# Side-chain replacements in an antibody Fv against a bacterial DUF433 protein

The target was a bacterial DUF433 domain-containing protein, and the sequence used may represent just one domain of it.

Target sequence: MPPKRIVSRPDVMFGKPCFEGTRIPVDLVVEAIAAGEPVEQVLRAYPRLTAADVRVALLYAAEAVRLEVSHPLAGL

Starting Fv, with its heavy (HC) and light (LC) variable domains: VH: EVQLVESGGGLVQPGGSLRLSCAASGFTFSRSLLHWVRQAPGKGLEWVASIFPKKSLTYYADSVKGRFTISADTSKNTAYLQMNSLRAEDTAVYYCARSSYSDSSLRFFSFDYWGQGTLVTVSS VL: DIQMTQSPSSLSASVGDRVTITCRASQSVEGVYAWYQQKPGKAPKLLIYSASNLASGVPSRFSGSRSGTDFTLTISSLQPEDFATYYCQQFDLDEEPWTFGQGTKVEIK

Backbone model:
């Protein structure tokens, strides 16, 4: 079961990066984890996702941070 | 300070048309979504339409699709709702609301600022 | 189609009581939830966004939680100014973008 690719399309979710084949935004998942939700709870809320998809979302966010050093996080 | 001021409400007969305006100030209009939400007298809230002006993307509730058109003029920081083929069940207070695109997804899906509403009455 | 059902539809409570309102989708759906307070004659006000995050300026006696597709608003110690109608809101990731619950009217005894 390979993790889903992350794609951005203008007509899907207002152009937000989403898991391919879904309308689930990647940043929604990352921010749920950051808010303290256990991965198991996130997967119950979004049954089309797997634990591998959550890991890919976190890696995507990590890459984005690595490329955008000068942007502060909201609320921190 | 963020302000949203609705205008253009009034009394109209069934089958008629009306155009609502939402004048926005105190935030970057192009980086926000603008929404219309209505509330029939004594009833709950119903989402009507949304626009993301920067990308010219629009969304409509099924109950208004084909009859209502949401638009925006970024030079005037104003969103519009053109309402055609009005029916008695369209009678409501119409609120303008916003959500921020450039904030987090935690905030994108919620309406953090609202206007005070404008009343539309569709009555024969 | 998907409907949001709030429980209870109305309640009466005393100042200091703990009040809990629950919101549930009519089907199991992937959604993002928020809560609003509306006082008579006023526009709604955002209380909780993304299920559990307190909006700016909202008193800490308000809290939200998520268990799968069930969402709860709690007022830990009801105050006189909390007399209002409360609405949950869901963004459906697959169908209608935004749906509101029917509302819960909270009356102070």
């Amino acid at each position: 079961m390979p993790p889903k690719r992350i794609v951005s399309r203008p007509d899907v979710m207002f152009g937000k990066p989403c898991f391919e084949g879904t309308r689930i935004p990647v940043d929604l998942v990352v921010e749920a984890i950051a808010a303290g939700e256990p991965v198991e709870q996130v997967l119950r809320a979004y049954p089309r996702l797997t634990a591998a998809d959550v890991r890919v979302a976190l890696l995507y966010a990590a890459e984005a941070v690595r490329l955008e050093v000068s942007h502060p996080l909201a609320g921190l | 300070e963020v302000q949203l001021v609705e205008s253009g409400g009034g009394l109209v007969q069934p089958g008629g048309s009306l155009r609502l305006s939402c004048a926005a100030s105190g935030f970057t209009f192009s980086r926000s979504l603008l929404h219309w939400v209505r509330q029939a007298p004594g009833k709950g809230l119903e989402w009507v339409a949304s626009i993301f002006p920067k990308k010219s993307l629009t969304y409509y509730a099924d109950s208004v699709k084909g009859r209502f058109t949401i638009s925006a003029d970024t030079s005037k920081n104003t969103a519009y709702l053109q309402m055609n083929s009005l029916r008695a069940e369209d009678t409501a207070v119409y609120y303008c609301a916003r959500s921020s695109y450039s904030d987090s997804s935690l905030r994108f899906f919620s309406f953090d600022y609202w206007g005070q509403g404008t009343l539309v009455t569709v009555s024969s | 189609d998907i409907q949001m059902t709030q429980s209870p539809s109305s309640l009466s409570a005393s100042v200091g009581d703990r009040v809990t309102i629950t919101c549930r989708a009519s089907q199991s759906v992937e959604g993002v939830y928020a809560w609003y307070q509306q006082k008579p004659g006023k526009a709604p006000k955002l209380l909780i966004y993304s299920a559990s995050n307190l909006a700016s300026g909202v008193p800490s006696r308000f809290s939200g939680s998520r268990s799968g597709t069930d969402f709860t608003l709690t007022i830990s110690s009801l105050q006189p100014e909390d007399f209002a109608t409360y609405y949950c809101q869901q963004f459906d990731l697959d169908e209608e973008p935004w749906t509101f619950g029917q509302g819960t009217k909270v009356e102070i005894k």

The site spanned both loops and helices of the target. The loops presented hydrophobic side chains, including Met13, Phe14, Ile24 and Tyr46, along with the basic Lys16, Arg23 and Arg48. A helical stretch contributed Leu28 and the acidic Asp27 and Glu31.

In the starting design, the HC surrounded target Phe14 and reached that helix with CDR-H3, while the LC covered the surface around Tyr46 and Arg48. Both chains met Met13.

Every structure and every effect on binding described here was computed, not measured. Binder residues carry an HC or LC label, and unlabelled residues belong to the target. Numbering is sequential along each chain and follows no antibody scheme. Each trial was made on the template, meaning the best design up to that point, and was compared with it.

## Trial 1: HC K54S

With HC K54S, affinity for the target was predicted to stay about where it was. Neither lysine nor serine held a lasting contact from this CDR-H2 position, which suggests that the long, positive side chain had contributed little. The starting design remained the template.

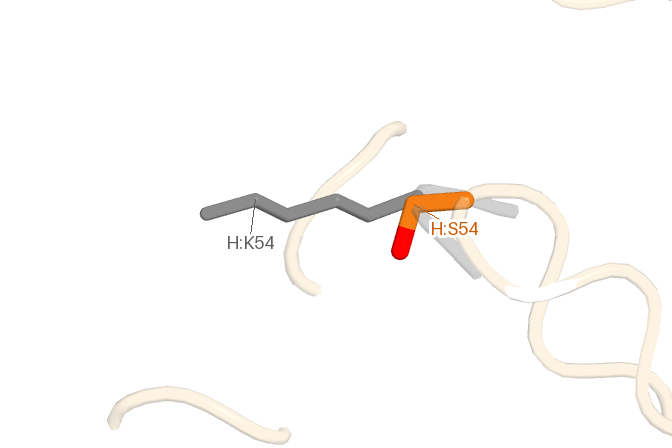
HC K54S is shown with the old side chain in gray and the new one in orange; target residues, blue in close-ups, are too distant to be drawn here. Here and below, any dashes link polar atoms that lie close in one sampled model; the description keeps to bonds found in a majority of the models.

## Trial 2: LC N53Y

With LC N53Y, the modelled complex seemed more tightly bound. The asparagine in CDR-L2 had made no persistent contact, whereas tyrosine lay against target Ala35 and hydrogen-bonded to Glu37. Its greater reach probably explains the gain, with the ring covering a small nonpolar side chain and the hydroxyl able to serve an acidic neighbour.

Some packing was lost elsewhere, including that of HC Leu57 on Phe14 and HC Phe109 on Leu28, but apparently not enough to cancel the benefit. LC N53Y was carried forward.

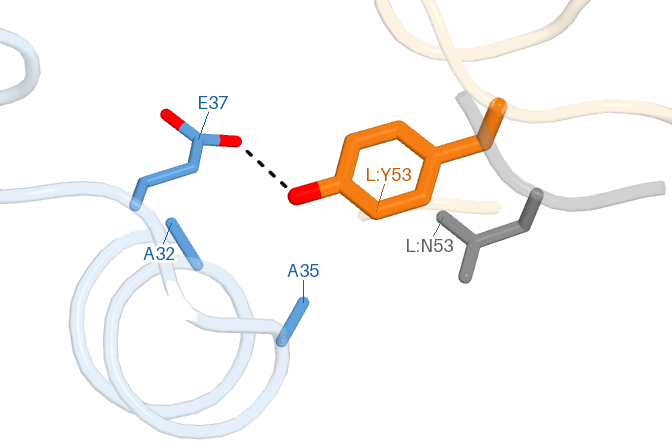
LC N53Y is shown with target Ala32, Ala35 and Glu37.

## Trial 3: LC E30W

Engineered into the template, LC E30W loosened predicted binding. The CDR-L1 glutamate had rested against target Tyr46, Pro47 and Arg48, holding the arginine through both a salt bridge and a hydrogen bond to its backbone. The tryptophan variant could not be placed reliably on the target, so its contacts are unknown. Loss of the charge pair and the bulk of the indole are both plausible causes. The template kept LC Glu30.

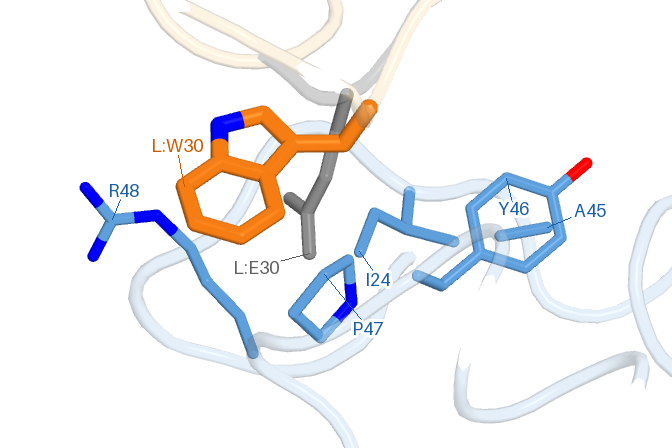
LC E30W is shown with target Ile24, Ala45, Tyr46, Pro47 and Arg48.

## Trial 4: HC L106F

After HC L106F, the complex was predicted to hold together much as before. Leucine at this CDR-H3 position had touched target Leu28 and Glu31, and phenylalanine kept those contacts while extending to Ala32. Nearby, HC Ser105 lost its backbone hydrogen bond to Asp27, while HC Tyr59 gained a hydrogen bond to the Phe14 backbone. The helix surface seemed to accept a larger hydrophobic group, with gains and losses perhaps cancelling. The replacement was not kept.

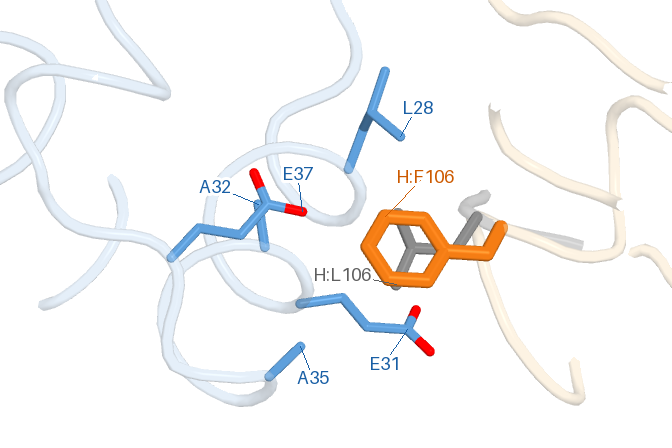
HC L106F is shown with target Leu28, Glu31, Ala32, Ala35 and Glu37.

## Trial 5: LC E30L + LC Y53I

The LC E30L + LC Y53I change seemed to hurt computed binding. Leucine could not reproduce the salt bridge from LC Glu30 to target Arg48, and isoleucine lacked the hydroxyl that suited LC Tyr53 to Glu37. No dependable arrangement of the complex emerged. Removing polar partners from charged target residues is a reasonable explanation, although the cost cannot be divided between the replacements. Both were discarded.

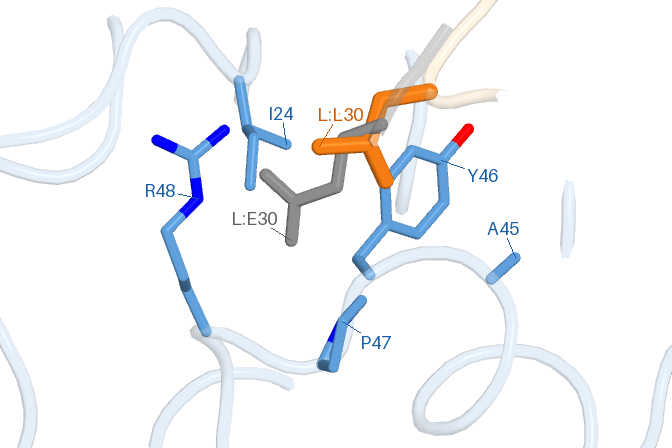
LC E30L is shown with target Ile24, Ala45, Tyr46, Pro47 and Arg48.

## Trial 6: HC L106P

With HC L106P, affinity for the target was expected to decrease. The leucine had packed against target Leu28 and Glu31, and how the proline variant would sit was uncertain. Proline restricts backbone geometry and has no amide hydrogen to donate. Since phenylalanine had been tolerated here, the trouble may have been a distorted CDR-H3 or too short a reach to the helix. HC Leu106 stayed in the template.

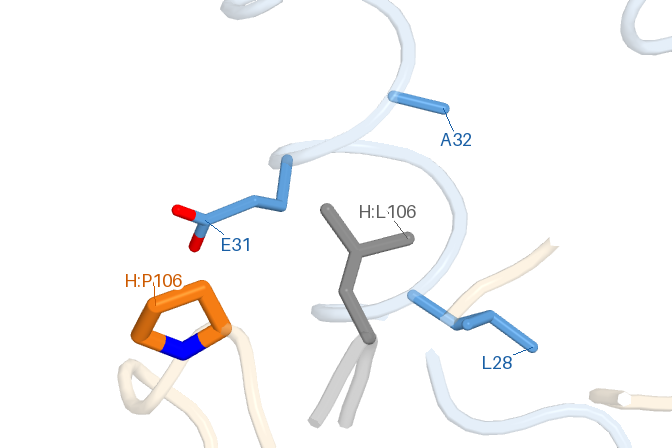
HC L106P is overlaid on the earlier design's pose, with target Leu28, Glu31 and Ala32.

## Trial 7: LC E30D

With LC E30D, the modelled complex seemed about as tightly bound as the template. Aspartate retained the salt bridge to target Arg48 and lay against Ile24 and Tyr46, but gave up the Pro47 contact and the hydrogen bond to the Arg48 backbone. Taken with the tryptophan result, and less directly with the paired leucine replacement, this suggests that negative charge mattered more here than exact length. The template was unchanged.

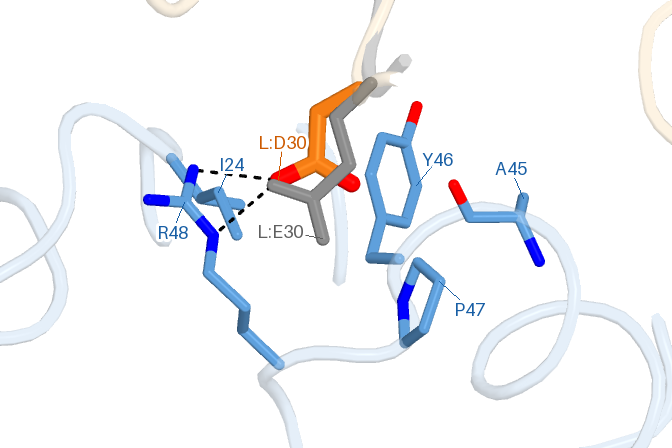
LC E30D is shown with target Ile24, Ala45, Tyr46, Pro47 and Arg48.

## Trial 8: LC S50W

Built into the template, LC S50W roughly preserved predicted binding. The CDR-L2 serine had only grazed target Leu28, while tryptophan spread across Leu28, Ala32, Glu37 and Tyr46. At the same time, hydrogen bonds disappeared between HC Tyr101 and the Phe14 backbone and between the HC Ser105 backbone and Asp27. The added packing may have been offset by these losses in CDR-H3, and the replacement was not adopted.

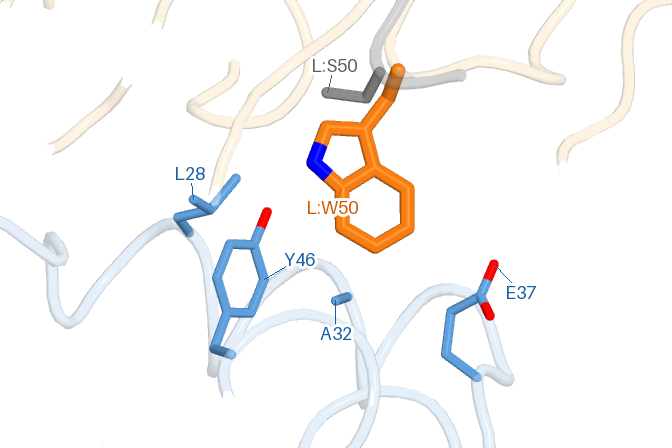
LC S50W is shown with target Leu28, Ala32, Glu37 and Tyr46.

## Trial 9: HC Y59I

Following HC Y59I, the computed strength of the complex stayed much the same. Tyrosine and isoleucine each leaned on target Phe14 from CDR-H2, suggesting that nonpolar surface was sufficient here and an aromatic ring optional. Elsewhere, HC Leu57 regained contact with Phe14 and LC Phe91 lost contact with Met13. The template retained HC Tyr59.

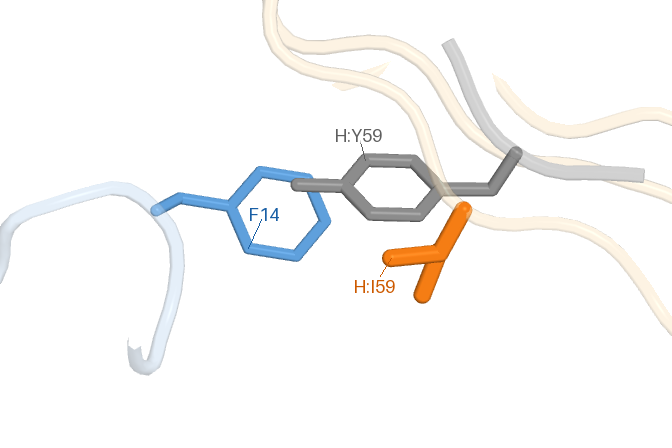
HC Y59I is shown with target Phe14.

## Trial 10: HC S105Y

The HC S105Y change was predicted to hurt binding. This CDR-H3 serine had sat against target Pro25 and Leu28, hydrogen-bonding to Asp27 through both its side chain and its backbone. With tyrosine, the model gave no trustworthy placement of the binder. A large ring probably could not fit where the loop ran so close to the helix, even though it too carried a hydroxyl. The replacement was dropped.

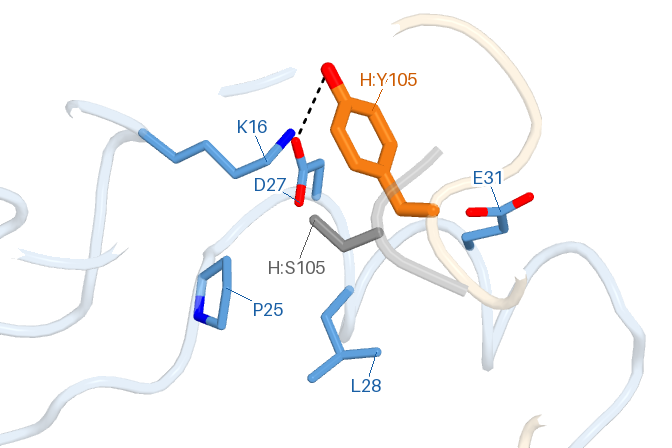
HC S105Y is shown with target Lys16, Pro25, Asp27, Leu28 and Glu31.

## Trial 11: HC S105A

With HC S105A, affinity for the target was predicted to increase greatly. Alanine gave up the serine's hydrogen bonds to target Asp27 and its contacts with Pro25 and Leu28. It instead nestled against Asp27 and Glu31, with its backbone hydrogen-bonded to Glu31. The neighbouring HC Leu106 exchanged Leu28 for Ala32, HC Phe109 picked up Leu28, and HC Tyr101 released Phe14.

These shifts suggest that a small side chain without a hydroxyl let CDR-H3 settle more favorably along the helix. A hydroxyl must shed water to enter an interface, so even a hydrogen-bonded one may bring little net benefit. HC S105A joined LC N53Y in the template.

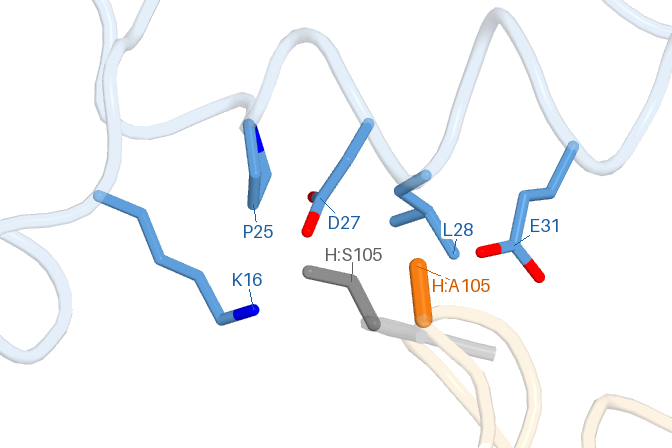
HC S105A is shown with target Lys16, Pro25, Asp27, Leu28 and Glu31.

## Trial 12: HC F109L

With HC F109L, the modelled complex seemed more loosely bound. The CDR-H3 phenylalanine had spanned target Met13 and Leu28, whereas leucine reached only Met13. New contacts from HC Phe52 to Phe14 and from HC Ala105 to Leu28 did not make up the difference. The larger ring was probably needed to fill the space between loop and helix, and it stayed in the template.

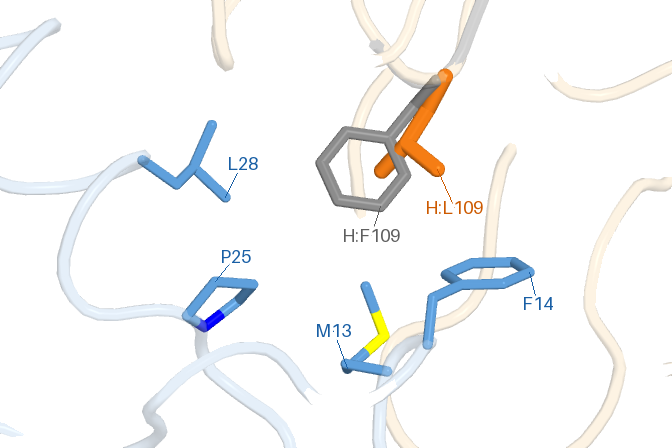
HC F109L is shown with target Met13, Phe14, Pro25 and Leu28.

## Trial 13: LC G31D

Introduced into the template, LC G31D loosened computed binding. The CDR-L1 glycine had just brushed target Tyr46, and aspartate found no stable partner. LC Arg66 also lost contact with Ala45, as did LC Leu93 with Met13. The contacts at the replaced position do not explain the result, though the loop may have relied on glycine's flexibility or been disturbed by another acid beside LC Glu30. The glycine was kept.

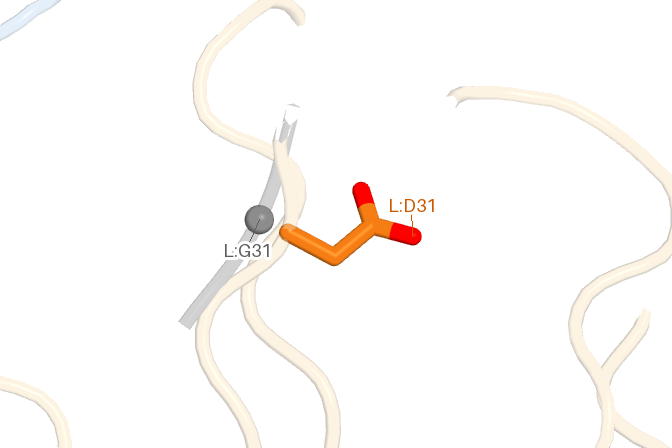
LC G31D is shown with no target residue near enough to be drawn.

## Trial 14: LC Y53L

Owing to LC Y53L, the complex was predicted to weaken. Leucine maintained neither the tyrosine's packing on target Ala35 nor its hydrogen bond to Glu37, and HC Leu106 lost its contact with Ala32. Both the polar asparagine and the nonpolar leucine had thus failed to engage this patch, which points to tyrosine's combination of reach, ring and hydroxyl. LC Tyr53 remained.

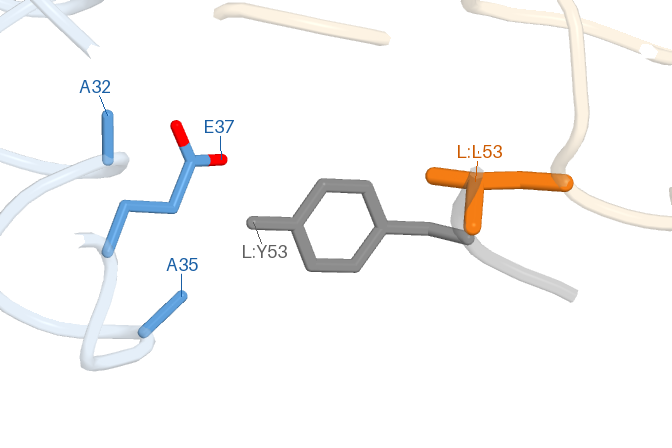
LC Y53L is shown with target Ala32, Ala35 and Glu37.

## Trial 15: HC F52L + LC P97V

The HC F52L + LC P97V change seemed to help predicted binding a great deal. In CDR-H2, HC Phe52 had only skimmed target Phe14, whereas leucine packed against it, and HC Lys55 gained a hydrogen bond to the Phe14 backbone. In CDR-L3, neither LC Pro97 nor the valine made a sustained contact, but the adjacent LC Glu96 now lay against Met13 and hydrogen-bonded to its backbone.

Leucine may have fitted the target's ring more closely, and removing proline may have freed CDR-L3 to approach. Neither replacement was tried alone, so the credit belongs to the pair. Both entered the template.

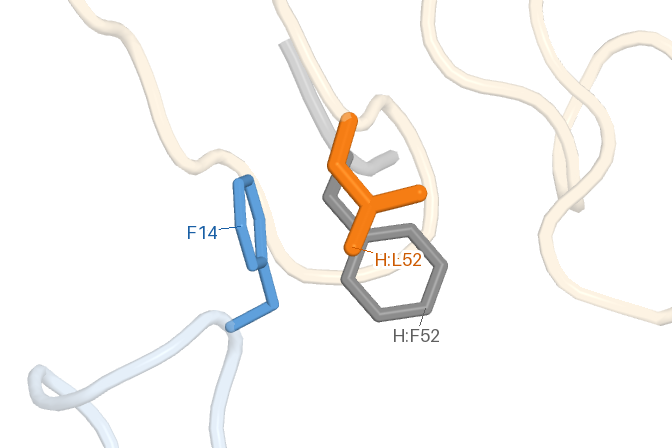
HC F52L is shown with target Phe14.

## Trial 16: LC L93W

With LC L93W, affinity for the target was expected to fall. The CDR-L3 leucine had occupied a hydrophobic patch formed by target Met13, Ile24, Pro25, Leu28 and Tyr46. Tryptophan covered much the same patch, exchanging Ile24 for Arg23, but HC Phe109 lost Leu28 and LC Glu30 lost Tyr46. The indole may have crowded its neighbours out of useful positions. The template kept the leucine.

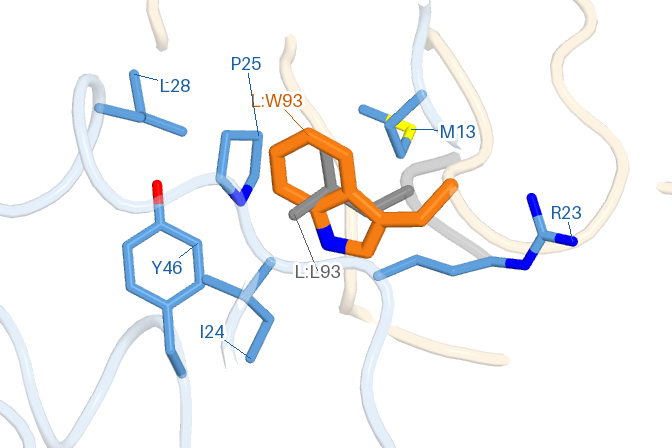
LC L93W is shown with target Met13, Arg23, Ile24, Pro25, Leu28 and Tyr46.

## Trial 17: HC T58I + HC R107L

Engineered into the template, HC T58I + HC R107L left predicted binding essentially unchanged. Although these positions lay in CDR-H2 and CDR-H3, next to contacting residues, neither engaged the target consistently before or after replacement. HC Phe109 gained a contact with Pro25, but the new hydrophobic side chains apparently had no target surface to cover. The pair was not carried forward.

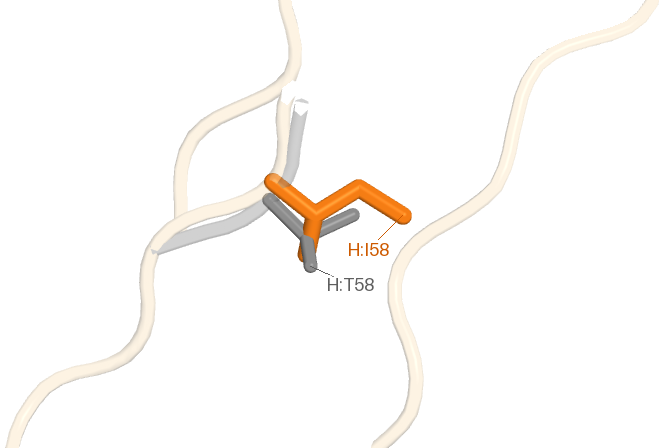
HC T58I is shown with no target residue near enough to be drawn.

## The final design

The best design came from trial 15 and carried HC F52L + HC S105A + LC N53Y + LC P97V. It was predicted to bind far better than the starting Fv, and its interface was modelled with confidence.

Final sequence: VH: EVQLVESGGGLVQPGGSLRLSCAASGFTFSRSLLHWVRQAPGKGLEWVASILPKKSLTYYADSVKGRFTISADTSKNTAYLQMNSLRAEDTAVYYCARSSYSDSALRFFSFDYWGQGTLVTVSS VL: DIQMTQSPSSLSASVGDRVTITCRASQSVEGVYAWYQQKPGKAPKLLIYSASYLASGVPSRFSGSRSGTDFTLTISSLQPEDFATYYCQQFDLDEEVWTFGQGTKVEIK

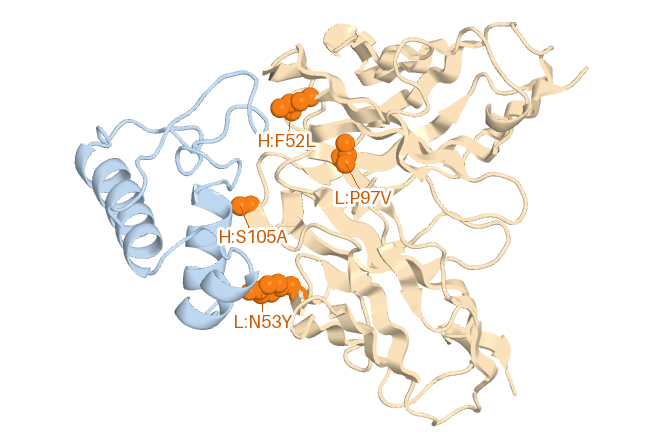
The whole final complex is shown with the target in pale blue, the binder in pale orange and the side chains that differ from the start as orange spheres.

## What this target wants from a binder

The predictions favored a closely fitted hydrophobic surround for target Met13 and Phe14. HC Leu33, HC Leu52, HC Leu57, HC Tyr59, HC Phe108 and LC Phe91 lined Phe14, with isoleucine an acceptable substitute at HC 59. An aromatic ring at HC 109 linked Met13 to Leu28, and leucine suited the adjoining patch at LC 93. HC Leu52 and LC Val97 were favored as a pair, accompanied by hydrogen bonds from nearby binder residues to the target loop's backbone.

Along the helix, the models preferred alanine at HC 105 and accepted leucine or phenylalanine at HC 106. They also favored tyrosine at LC 53, facing Ala35 and Glu37, and an acid of either length at LC 30, facing Arg48.

The predictions argued against large aromatics at HC 105, LC 30 and LC 93, proline at HC 106, aspartate in place of LC Gly31, and trimming HC Phe109 or LC Tyr53 to leucine. Extra bulk at LC 50 and added hydrophobicity at HC 58 and HC 107 brought no computed advantage.